Computed variants of a nanobody against a bacterial cytokinin riboside 5'-monophosphate phosphoribohydrolase

The target was cytokinin riboside 5'-monophosphate phosphoribohydrolase from a bacterium.

Target sequence: MEECSPIDLLSTKETWRLFRIISETVDGFEAMSKAGPCVSIFGSARAKPDNPLYKETEAISKLLVSAGFGIITGGGPGLMEAANKAAFEAGGRSIGLHIHLPHEEGCNNYLTIRTEYRYFFIRKLMFVKYAQAYVVMPGGMGTIDEFSEAFVLTQTKRIHPFPIILYNSQFWNGLVDWMRQTMSKEGFIEPSEIDALLNICDTPEEVLKIIQEKVPTAITHKKNKHKQLHSYP

Starting nanobody (VHH), numbered sequentially from 1: QVQLVETGGGLVQAGGSLRLSCATSGFSIRHFTMGWYRQAPGKERELVASITTRGGTYYADSVKGRFTISRDNAKNTISLEMNSLKPDDTAVYYCNIKGLPGPLGSNWGQGTQVTVSS

This is the structural model for those sequences.
Amino acid sequence: MEECSPIDLLSTKETWRLFRIISETVDGFEAMSKAGPCVSIFGSARAKPDNPLYKETEAISKLLVSAGFGIITGGGPGLMEAANKAAFEAGGRSIGLHIHLPHEEGCNNYLTIRTEYRYFFIRKLMFVKYAQAYVVMPGGMGTIDEFSEAFVLTQTKRIHPFPIILYNSQFWNGLVDWMRQTMSKEGFIEPSEIDALLNICDTPEEVLKIIQEKVPTAITHKKNKHKQLHSYP
Amino acid sequence: QVQLVETGGGLVQAGGSLRLSCATSGFSIRHFTMGWYRQAPGKERELVASITTRGGTYYADSVKGRFTISRDNAKNTISLEMNSLKPDDTAVYYCNIKGLPGPLGSNWGQGTQVTVSS
Repeated sequence: MEECSPIDLLSTKETWRLFRIISETVDGFEAMSKAGPCVSIFGSARAKPDNPLYKETEAISKLLVSAGFGIITGGGPGLMEAANKAAFEAGGRSIGLHIHLPHEEGCNNYLTIRTEYRYFFIRKLMFVKYAQAYVVMPGGMGTIDEFSEAFVLTQTKRIHPFPIILYNSQFWNGLVDWMRQTMSKEGFIEPSEIDALLNICDTPEEVLKIIQEKVPTAITHKKNKHKQLHSYP
Repeated sequence: QVQLVETGGGLVQAGGSLRLSCATSGFSIRHFTMGWYRQAPGKERELVASITTRGGTYYADSVKGRFTISRDNAKNTISLEMNSLKPDDTAVYYCNIKGLPGPLGSNWGQGTQVTVSS
């Protein structure tokens, strides 16, 4: 078997990769176009049901479903499962935007809508595009990745403003204080941006209150929804 | 255009069997948990069975062990095999996406009548 030039092989793979990217994007839009208003919930993939955060995540998800929101997660285990499970059992929309990894199988089994992505950036697009708010539970760098992307997009007004909620002050205060004491003090971000965009909560009821205060339920979002959501790539 | 077409209903004696089929078009079922519902005269529509995208199933207590839901994503169809039918199973049967109301949930088909005589 003759081997193609490394350059030729890479060029062919990049062209084929573009078609896969477009296909995943169209597939995601089709599946999610009927999802309705949703909240994205992020958090540790490692938390077990006996972790108090698991029960708190279930409570948040249940309250949001009762308020008319669908629940979007990455579709995996841990706190993602907690959010999806509560939404599914409450009879609500439970959505998993699952990343397909070559050597890992499956998503949690509590989804009413499931999409799969090979490309992280397409999945990240869907998290932001279809969310009215972010609830960020304690987690690792993937959790920070998602929260920071939403912060930047809202800060630069690339999307309609939506609340970013950091759940559990004991976990998140250090980061937010660091942003105030370092980034904001140096003039790299404005204190008003931190205060306007980030919300720290310690109870599920606080989460719902902030979302209901800052996310219009239908009428105002209907008027502006197309411009802000569709302008983000 | 979203369409759901239920077939396979009919008149059957108690203890008998029927197999319902739901042909869907205008969307792909592979992304959705799908359900079979029924509505008896004067009653609200109720979920009878559902099947997740990974094949996990749920059944209402009244039909457990007698009904089997299945899906064929390639054919875009959902099926309900009904065995040991009882007069209380008499209803119009519908398929739809589970977890609604929402735009897709408002697109009910005409359903298929199942009548179980004693």

The structures and effects described here were computed by a structure prediction model, not measured, and real binding may differ.

1. The first variant carried R30G + G99L. Arg30, in CDR1, formed a salt bridge with the target's Asp27. Gly99, in CDR3, only grazed the target's Gly91, Gly92, Arg93 and Thr112. Together the mutations were expected to hurt badly, and the starting design remained the running best. The model gave no reliable placement for either new residue. One possible reason is size: leucine is far bulkier than glycine, and may have lacked room so close to the target.

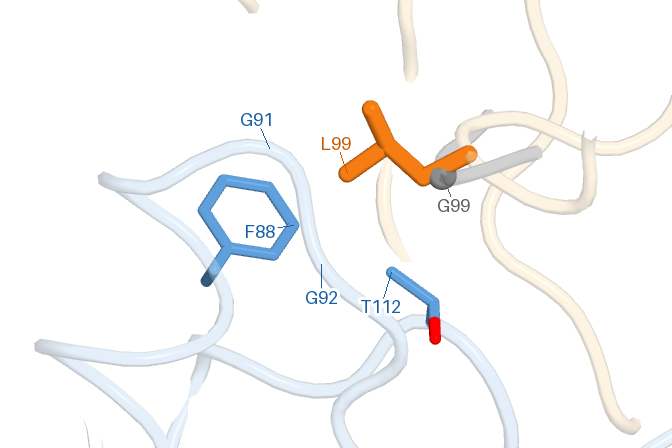
Close-up of G99L, with the old side chain in gray, the new one in orange and the target's Phe88, Gly91, Gly92 and Thr112 in blue. Throughout, dashed lines are the polar contacts of just the one model drawn; the text goes by what most predictions agree on, which may be fewer bonds.

2. The next variant was R54W + P103V. Arg54, in CDR2, used its side chain to hydrogen-bond to the backbone of the target's Cys107 and also lay against that residue. Pro103, in CDR3, had no lasting contact. This pair was expected to hurt, though not drastically, and was not carried forward. The nanobody shifted on the target. Trp54 now hydrogen-bonded to Asn109 and rested on Asn109, Tyr110 and Leu111, while Val103 merely grazed Arg93. Trp54 touched more residues than Arg54 had, but the polar hold on Cys107 was gone, which may have cost more than the new contacts returned.

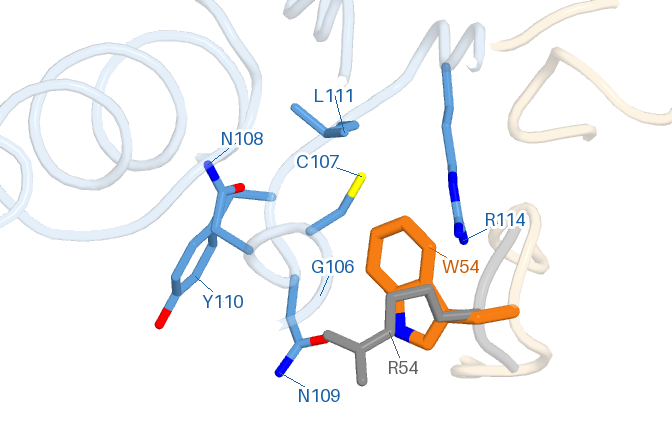
Close-up of R54W, with the target's Gly106, Cys107, Asn108, Asn109, Tyr110, Leu111 and Arg114.

3. This variant combined H31S + F32L + K98L + P103T. In CDR1, the His31 side chain hydrogen-bonded to the target's Asp27 and to the backbone of Arg114. His31 also lay against Ala31 and paired backbone to backbone with Arg114. Its neighbor Phe32 sat against Ile113. In CDR3, Lys98 skimmed Phe88 and Thr112, and Pro103 touched nothing steadily. A large loss was expected, so the running best was unchanged. None of the four new residues could be placed with confidence, and their effects cannot be separated. Serine is much smaller than histidine and may have been too short to fill its place.

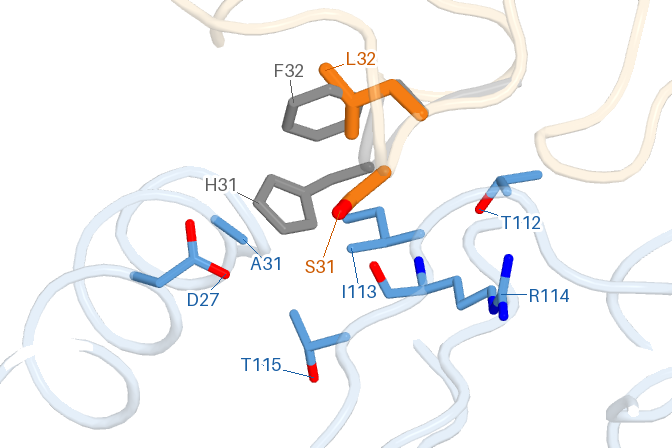
Close-up of H31S and F32L, with the variant laid onto the earlier design's pose and the target's Asp27, Ala31, Thr112, Ile113, Arg114 and Thr115 shown.

4. Four mutations came next: R30K + F32Y + T33S + G99D. Arg30 held Asp27 by charge, Phe32 covered Ile113, and Gly99 grazed the target near Arg93. Thr33, in CDR1, hydrogen-bonded through its side chain to the backbone of Leu111, paired backbone to backbone with Thr112, and lay against Thr112. The variant was expected to be far worse and was dropped. No trustworthy contacts could be read for the new residues. Lysine keeps the positive charge at 30, so loss of charge there is an unlikely explanation. Tyrosine's added hydroxyl may have suited the nonpolar surface around Ile113 poorly.

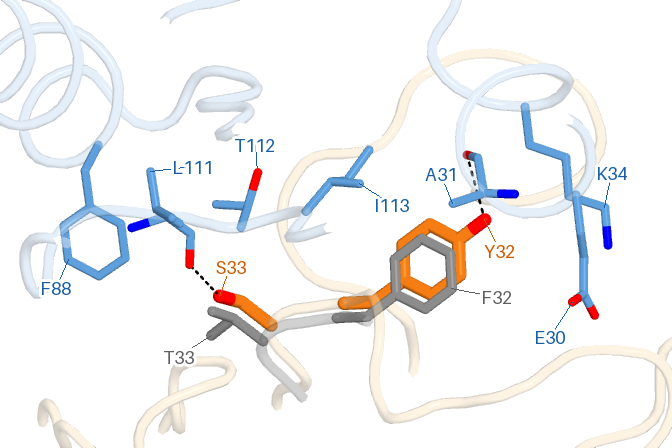
Close-up of T33S and F32Y, with the target's Glu30, Ala31, Lys34, Phe88, Leu111, Thr112 and Ile113.

5. T33N + T52F changed one threonine in CDR1 and another in CDR2. Thr33 bonded to Leu111 and Thr112 as before, while Thr52 lay against the target's Phe88 and hydrogen-bonded to Asn109. The pair was expected to hurt severely, leaving the running best in place. The model could not settle either new side chain. Phenylalanine is much larger than threonine, and crowding at position 52 is a plausible cause, though Asn33 may share the blame.

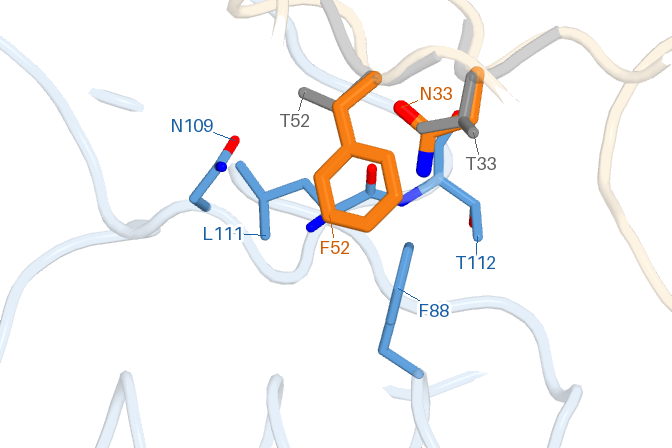
Close-up of T33N and T52F, with the variant laid onto the earlier design's pose and the target's Phe88, Asn109, Leu111 and Thr112 shown.

6. T33L + P103R kept the focus on Thr33, with its bonds to Leu111 and Thr112, and on Pro103, which had no steady partner. Again the expected effect was strongly unfavorable, and neither mutation was kept. The new contacts were too uncertain to describe. Leucine has no side-chain hydroxyl, so it could not have replaced threonine's hydrogen bond to the Leu111 backbone. That may explain part of the loss, but Arg103 was not tested apart from it.

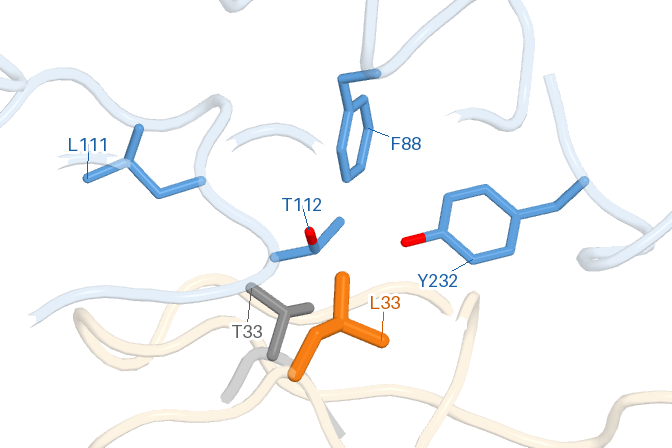
Close-up of T33L, with the target's Phe88, Leu111, Thr112 and Tyr232.

7. R30G + T33G put glycine at two CDR1 positions, one holding Asp27 through a salt bridge and the other holding Leu111 and Thr112. The design was expected to suffer a large setback, and the running best stood. Neither glycine was placed reliably. Glycine has no side chain with which to make the salt bridge or the side-chain hydrogen bond, so the loss of both is a reasonable explanation.

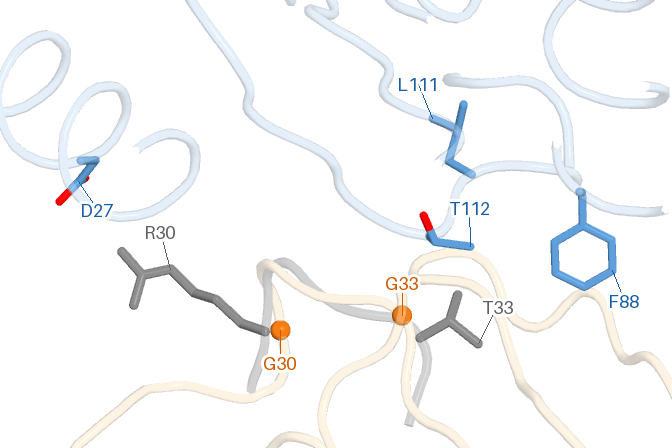
Close-up of T33G and R30G, with the target's Asp27, Phe88, Leu111 and Thr112.

8. H31Q + T52W replaced His31, which contacted Asp27, Ala31 and Arg114, and Thr52, which contacted Phe88 and Asn109. Much weaker binding was expected, and the variant was set aside. Its contacts could not be defined. Glutamine can still form hydrogen bonds, so lost polarity alone does not account for the result. Tryptophan's bulk in place of a small threonine is one likely contributor.

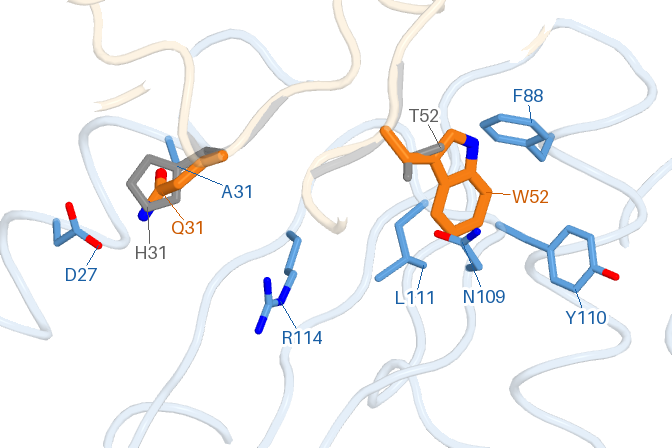
Close-up of H31Q and T52W, with the variant laid onto the earlier design's pose and the target's Asp27, Ala31, Phe88, Asn109, Tyr110, Leu111 and Arg114 shown.

9. F32V + R54Y altered Phe32, which sat on Ile113, and Arg54, which was bonded to the Cys107 backbone. This too was expected to hurt greatly, so both original residues stayed. The model offered no dependable position for either replacement. Valine is nonpolar like phenylalanine but smaller, and probably covered less of the target. The share owed to Tyr54 is unknown.

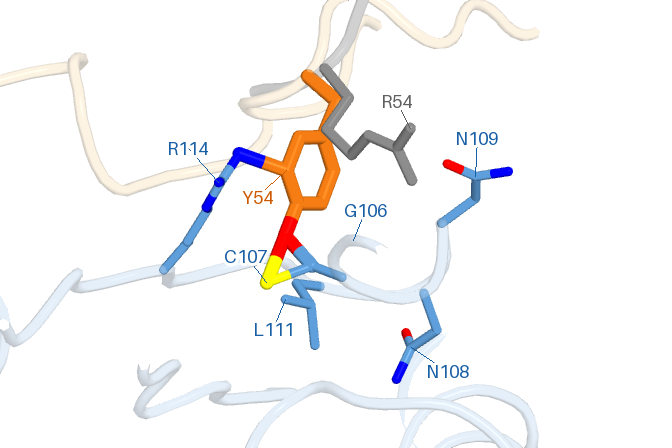
Close-up of R54Y, with the target's Gly106, Cys107, Asn108, Asn109, Leu111 and Arg114.

10. H31Y + T33Y placed two tyrosines in CDR1, where His31 had bonded to Asp27 and Arg114, and Thr33 to Leu111 and Thr112. The prediction was sharply worse, and the running best did not change. No clear contacts emerged. Tyrosine has a hydroxyl, as threonine does, but is much larger, so lack of space at position 33 may have mattered.

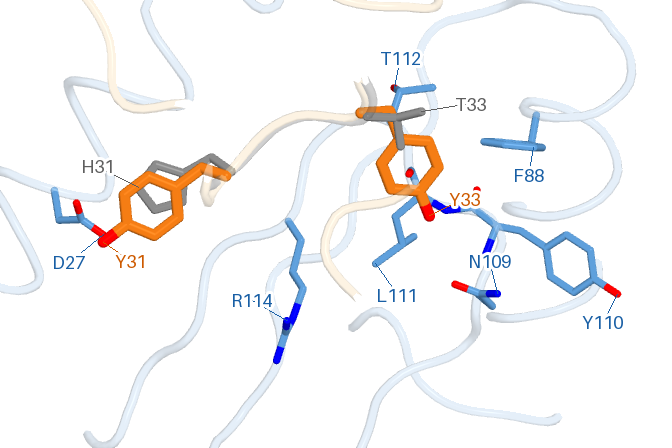
Close-up of H31Y and T33Y, with the variant laid onto the earlier design's pose and the target's Asp27, Phe88, Asn109, Tyr110, Leu111, Thr112 and Arg114 shown.

11. F32M + R54K replaced the ring over Ile113 with a flexible nonpolar chain, and the arginine at Cys107 with another positively charged residue. The variant was expected to hurt, by a plain rather than a large margin, and was not adopted. Both new residues lacked a reliable placement. Methionine may have been a poor substitute for a flat aromatic ring, but the two mutations cannot be told apart.

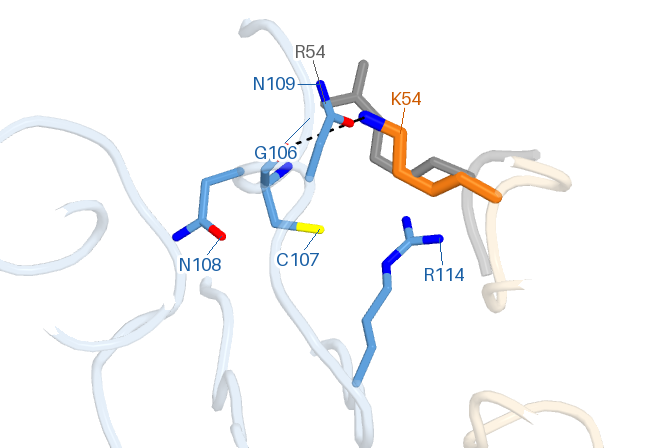
Close-up of R54K, with the target's Gly106, Cys107, Asn108, Asn109 and Arg114.

12. H31L + G99I changed His31, with its bonds to Asp27 and Arg114, and Gly99, which grazed the target near Gly91 and Arg93. A heavy loss was expected, and the running best carried on unaltered. The new contacts could not be resolved. Leucine's side chain cannot hydrogen-bond, so it could not have kept histidine's link to Asp27. The bulkier residue at 99 may also have contributed.

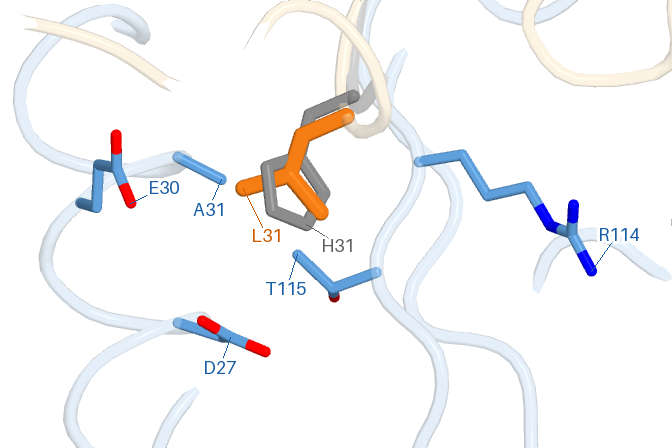
Close-up of H31L, with the target's Asp27, Glu30, Ala31, Arg114 and Thr115.

13. R30Y + R54Q removed two positive charges, one paired with Asp27 and the other on a side chain bonded to the Cys107 backbone. Together they were expected to help, and the variant became the running best. The nanobody shifted. Tyr30 hydrogen-bonded to the target's Glu116, Gln54 kept both the hydrogen bond and the close contact at Cys107, and His31 now also lay against Asp27. Glutamine is polar but uncharged, which may be enough for position 54. How much each mutation gave is unknown.

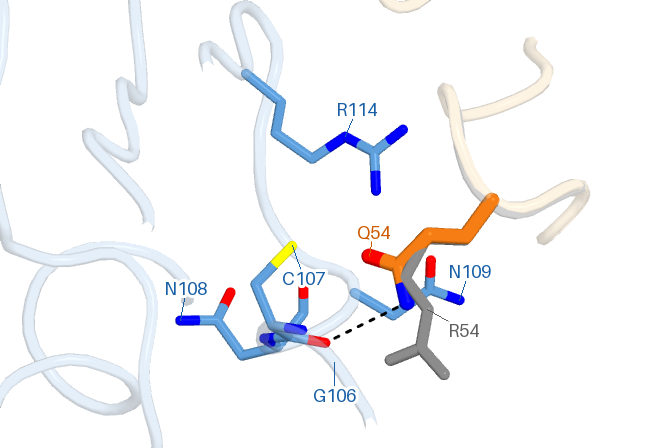
Close-up of R54Q, with the target's Gly106, Cys107, Asn108, Asn109 and Arg114.

14. F32R + Y58I was built on that new design. There, Phe32 lay against the target's Ala31, Lys34 and Ile113, while Tyr58, in CDR2, had no steady contact. The change was expected to hurt badly, so Phe32 and Tyr58 were retained. Neither new residue was placed with confidence. Arginine would have brought a positive charge close to the positively charged Lys34, and repulsion may have been a factor.

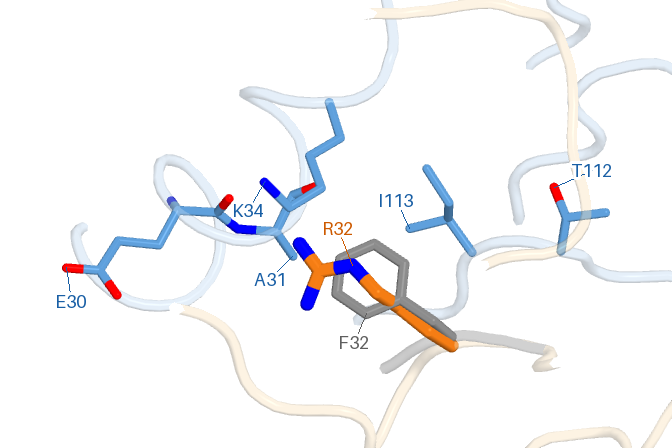
Close-up of F32R, with the variant laid onto the earlier design's pose and the target's Glu30, Ala31, Lys34, Thr112 and Ile113 shown.

15. P101Y + L104D changed two CDR3 positions. Pro101 rested on the target's Arg93, and Leu104 had no steady contact in the running best. The pair was expected to help and was carried forward. Tyr101 still met Arg93 and now also reached Ala35, Gly36 and Pro37, whereas Asp104 touched nothing steadily. Tyrosine's larger aromatic side chain probably covered more of this surface. Any part played by Asp104 is not visible in the contacts.

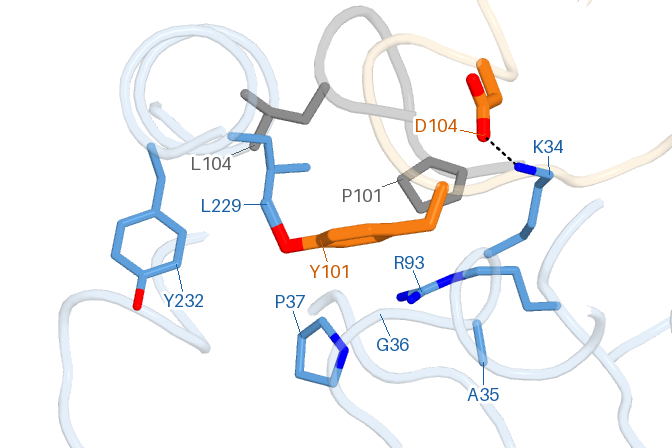
Close-up of P101Y and L104D, with the target's Lys34, Ala35, Gly36, Pro37, Arg93, Leu229 and Tyr232.

16. Y30R + G56N + Y58R + K98L followed. Tyr30 hydrogen-bonded to Glu116, and Gly56, in CDR2, grazed Asn109. Tyr58 lay on Phe88 and bonded to the Asn109 backbone, and Lys98 rested on Phe88. The set was expected to improve binding, and all four mutations were kept. As the nanobody shifted, Arg30 formed the salt bridge with Asp27, and Asn56 both hydrogen-bonded to Asn109 and lay against it. Arg58 kept only the Phe88 contact, and Leu98 just skimmed Thr112. Phe27 gained contact with Lys34, while Thr52 lost its hydrogen bond to Asn109. Asparagine's polar side chain offered a bond that glycine's lack of one could not, a likely but unproven source of the gain.

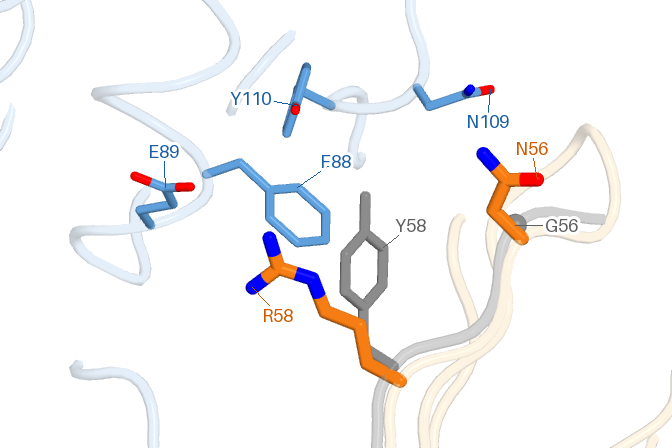
Close-up of Y58R and G56N, with the target's Phe88, Glu89, Asn109 and Tyr110.

17. Q54Y + N56L changed two CDR2 residues. The Gln54 side chain hydrogen-bonded to the backbones of Cys107 and Asn108 and to Asn109, and Asn56 bonded to and lay against Asn109. The double change was expected to hurt, and the running best was kept. The nanobody shifted again. Tyr54 kept the Cys107 bond and gained contacts with Arg114, including a hydrogen bond, while Leu56 merely lay against Asn109. The hydrogen bonds these two side chains had made to Asn108 and Asn109 were lost, which may have outweighed the gains.

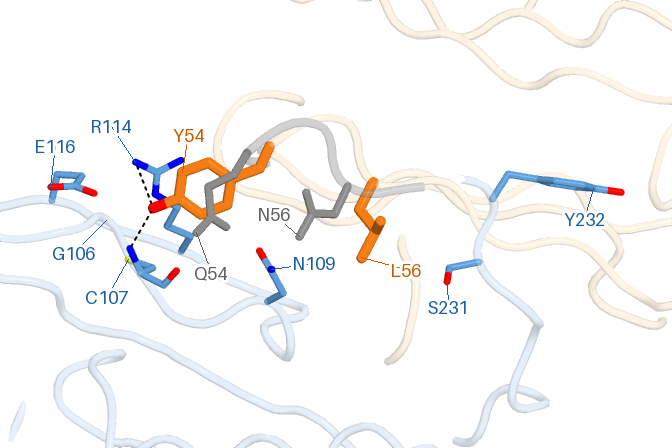
Close-up of Q54Y and N56L, with the target's Gly106, Cys107, Asn109, Arg114, Glu116, Ser231 and Tyr232.

The sixteenth variant was the best overall, and was expected to be far better than the starting design. It differed by R54Q, G56N, Y58R, K98L, P101Y and L104D, with arginine again at position 30.

Final nanobody: QVQLVETGGGLVQAGGSLRLSCATSGFSIRHFTMGWYRQAPGKERELVASITTQGNTRYADSVKGRFTISRDNAKNTISLEMNSLKPDDTAVYYCNILGLYGPDGSNWGQGTQVTVSS

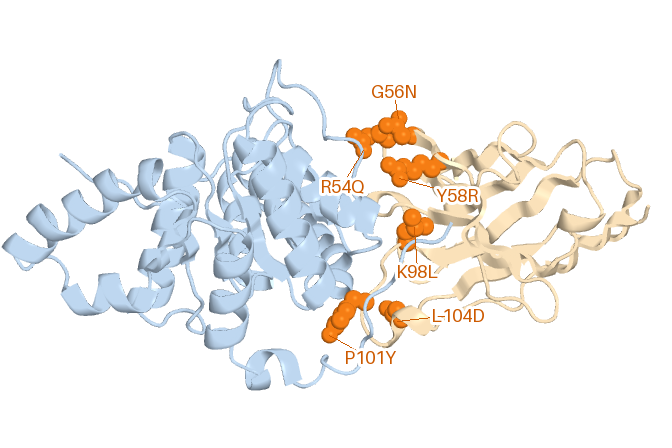
The whole final complex, with the target in pale blue, the nanobody in pale orange and the side chains that differ from the start as orange spheres.

What this target wants from a binder, so far as the predictions show, begins with CDR1. They favored histidine at 31, facing Asp27, Ala31 and Arg114, and a small threonine at 33, bonded to Leu111 and Thr112. Every replacement tried at either position came in a variant expected to be far worse, though always with other mutations. Phenylalanine at 32, against Ala31, Lys34 and Ile113, was likewise favored over other nonpolar residues, tyrosine and arginine. Arginine at 30 suited the acidic Asp27, but was not indispensable, since a variant with tyrosine there also improved.

In CDR2, the predictions favored polar, uncharged side chains beside the loop from Cys107 to Asn109: glutamine at 54 and asparagine at 56. Tryptophan, tyrosine and lysine at 54 appeared only in variants expected to be worse. Threonine at 52 was best left small, as both large aromatic replacements accompanied heavy losses.

In CDR3, a broad aromatic residue at 101 suited the surface formed by Ala35, Gly36, Pro37 and Arg93. Glycine at 99 was best left alone, since leucine, aspartate and isoleucine all came with large losses. The value of the changes at 58, 98 and 104 remains unsettled, because none was tested alone. Outside the mutated positions, Leu47 and Ala60 in the framework met the target's Tyr232 and Pro233, and Ile97 and Leu100 lay against Lys34, so these contacts also seem worth preserving.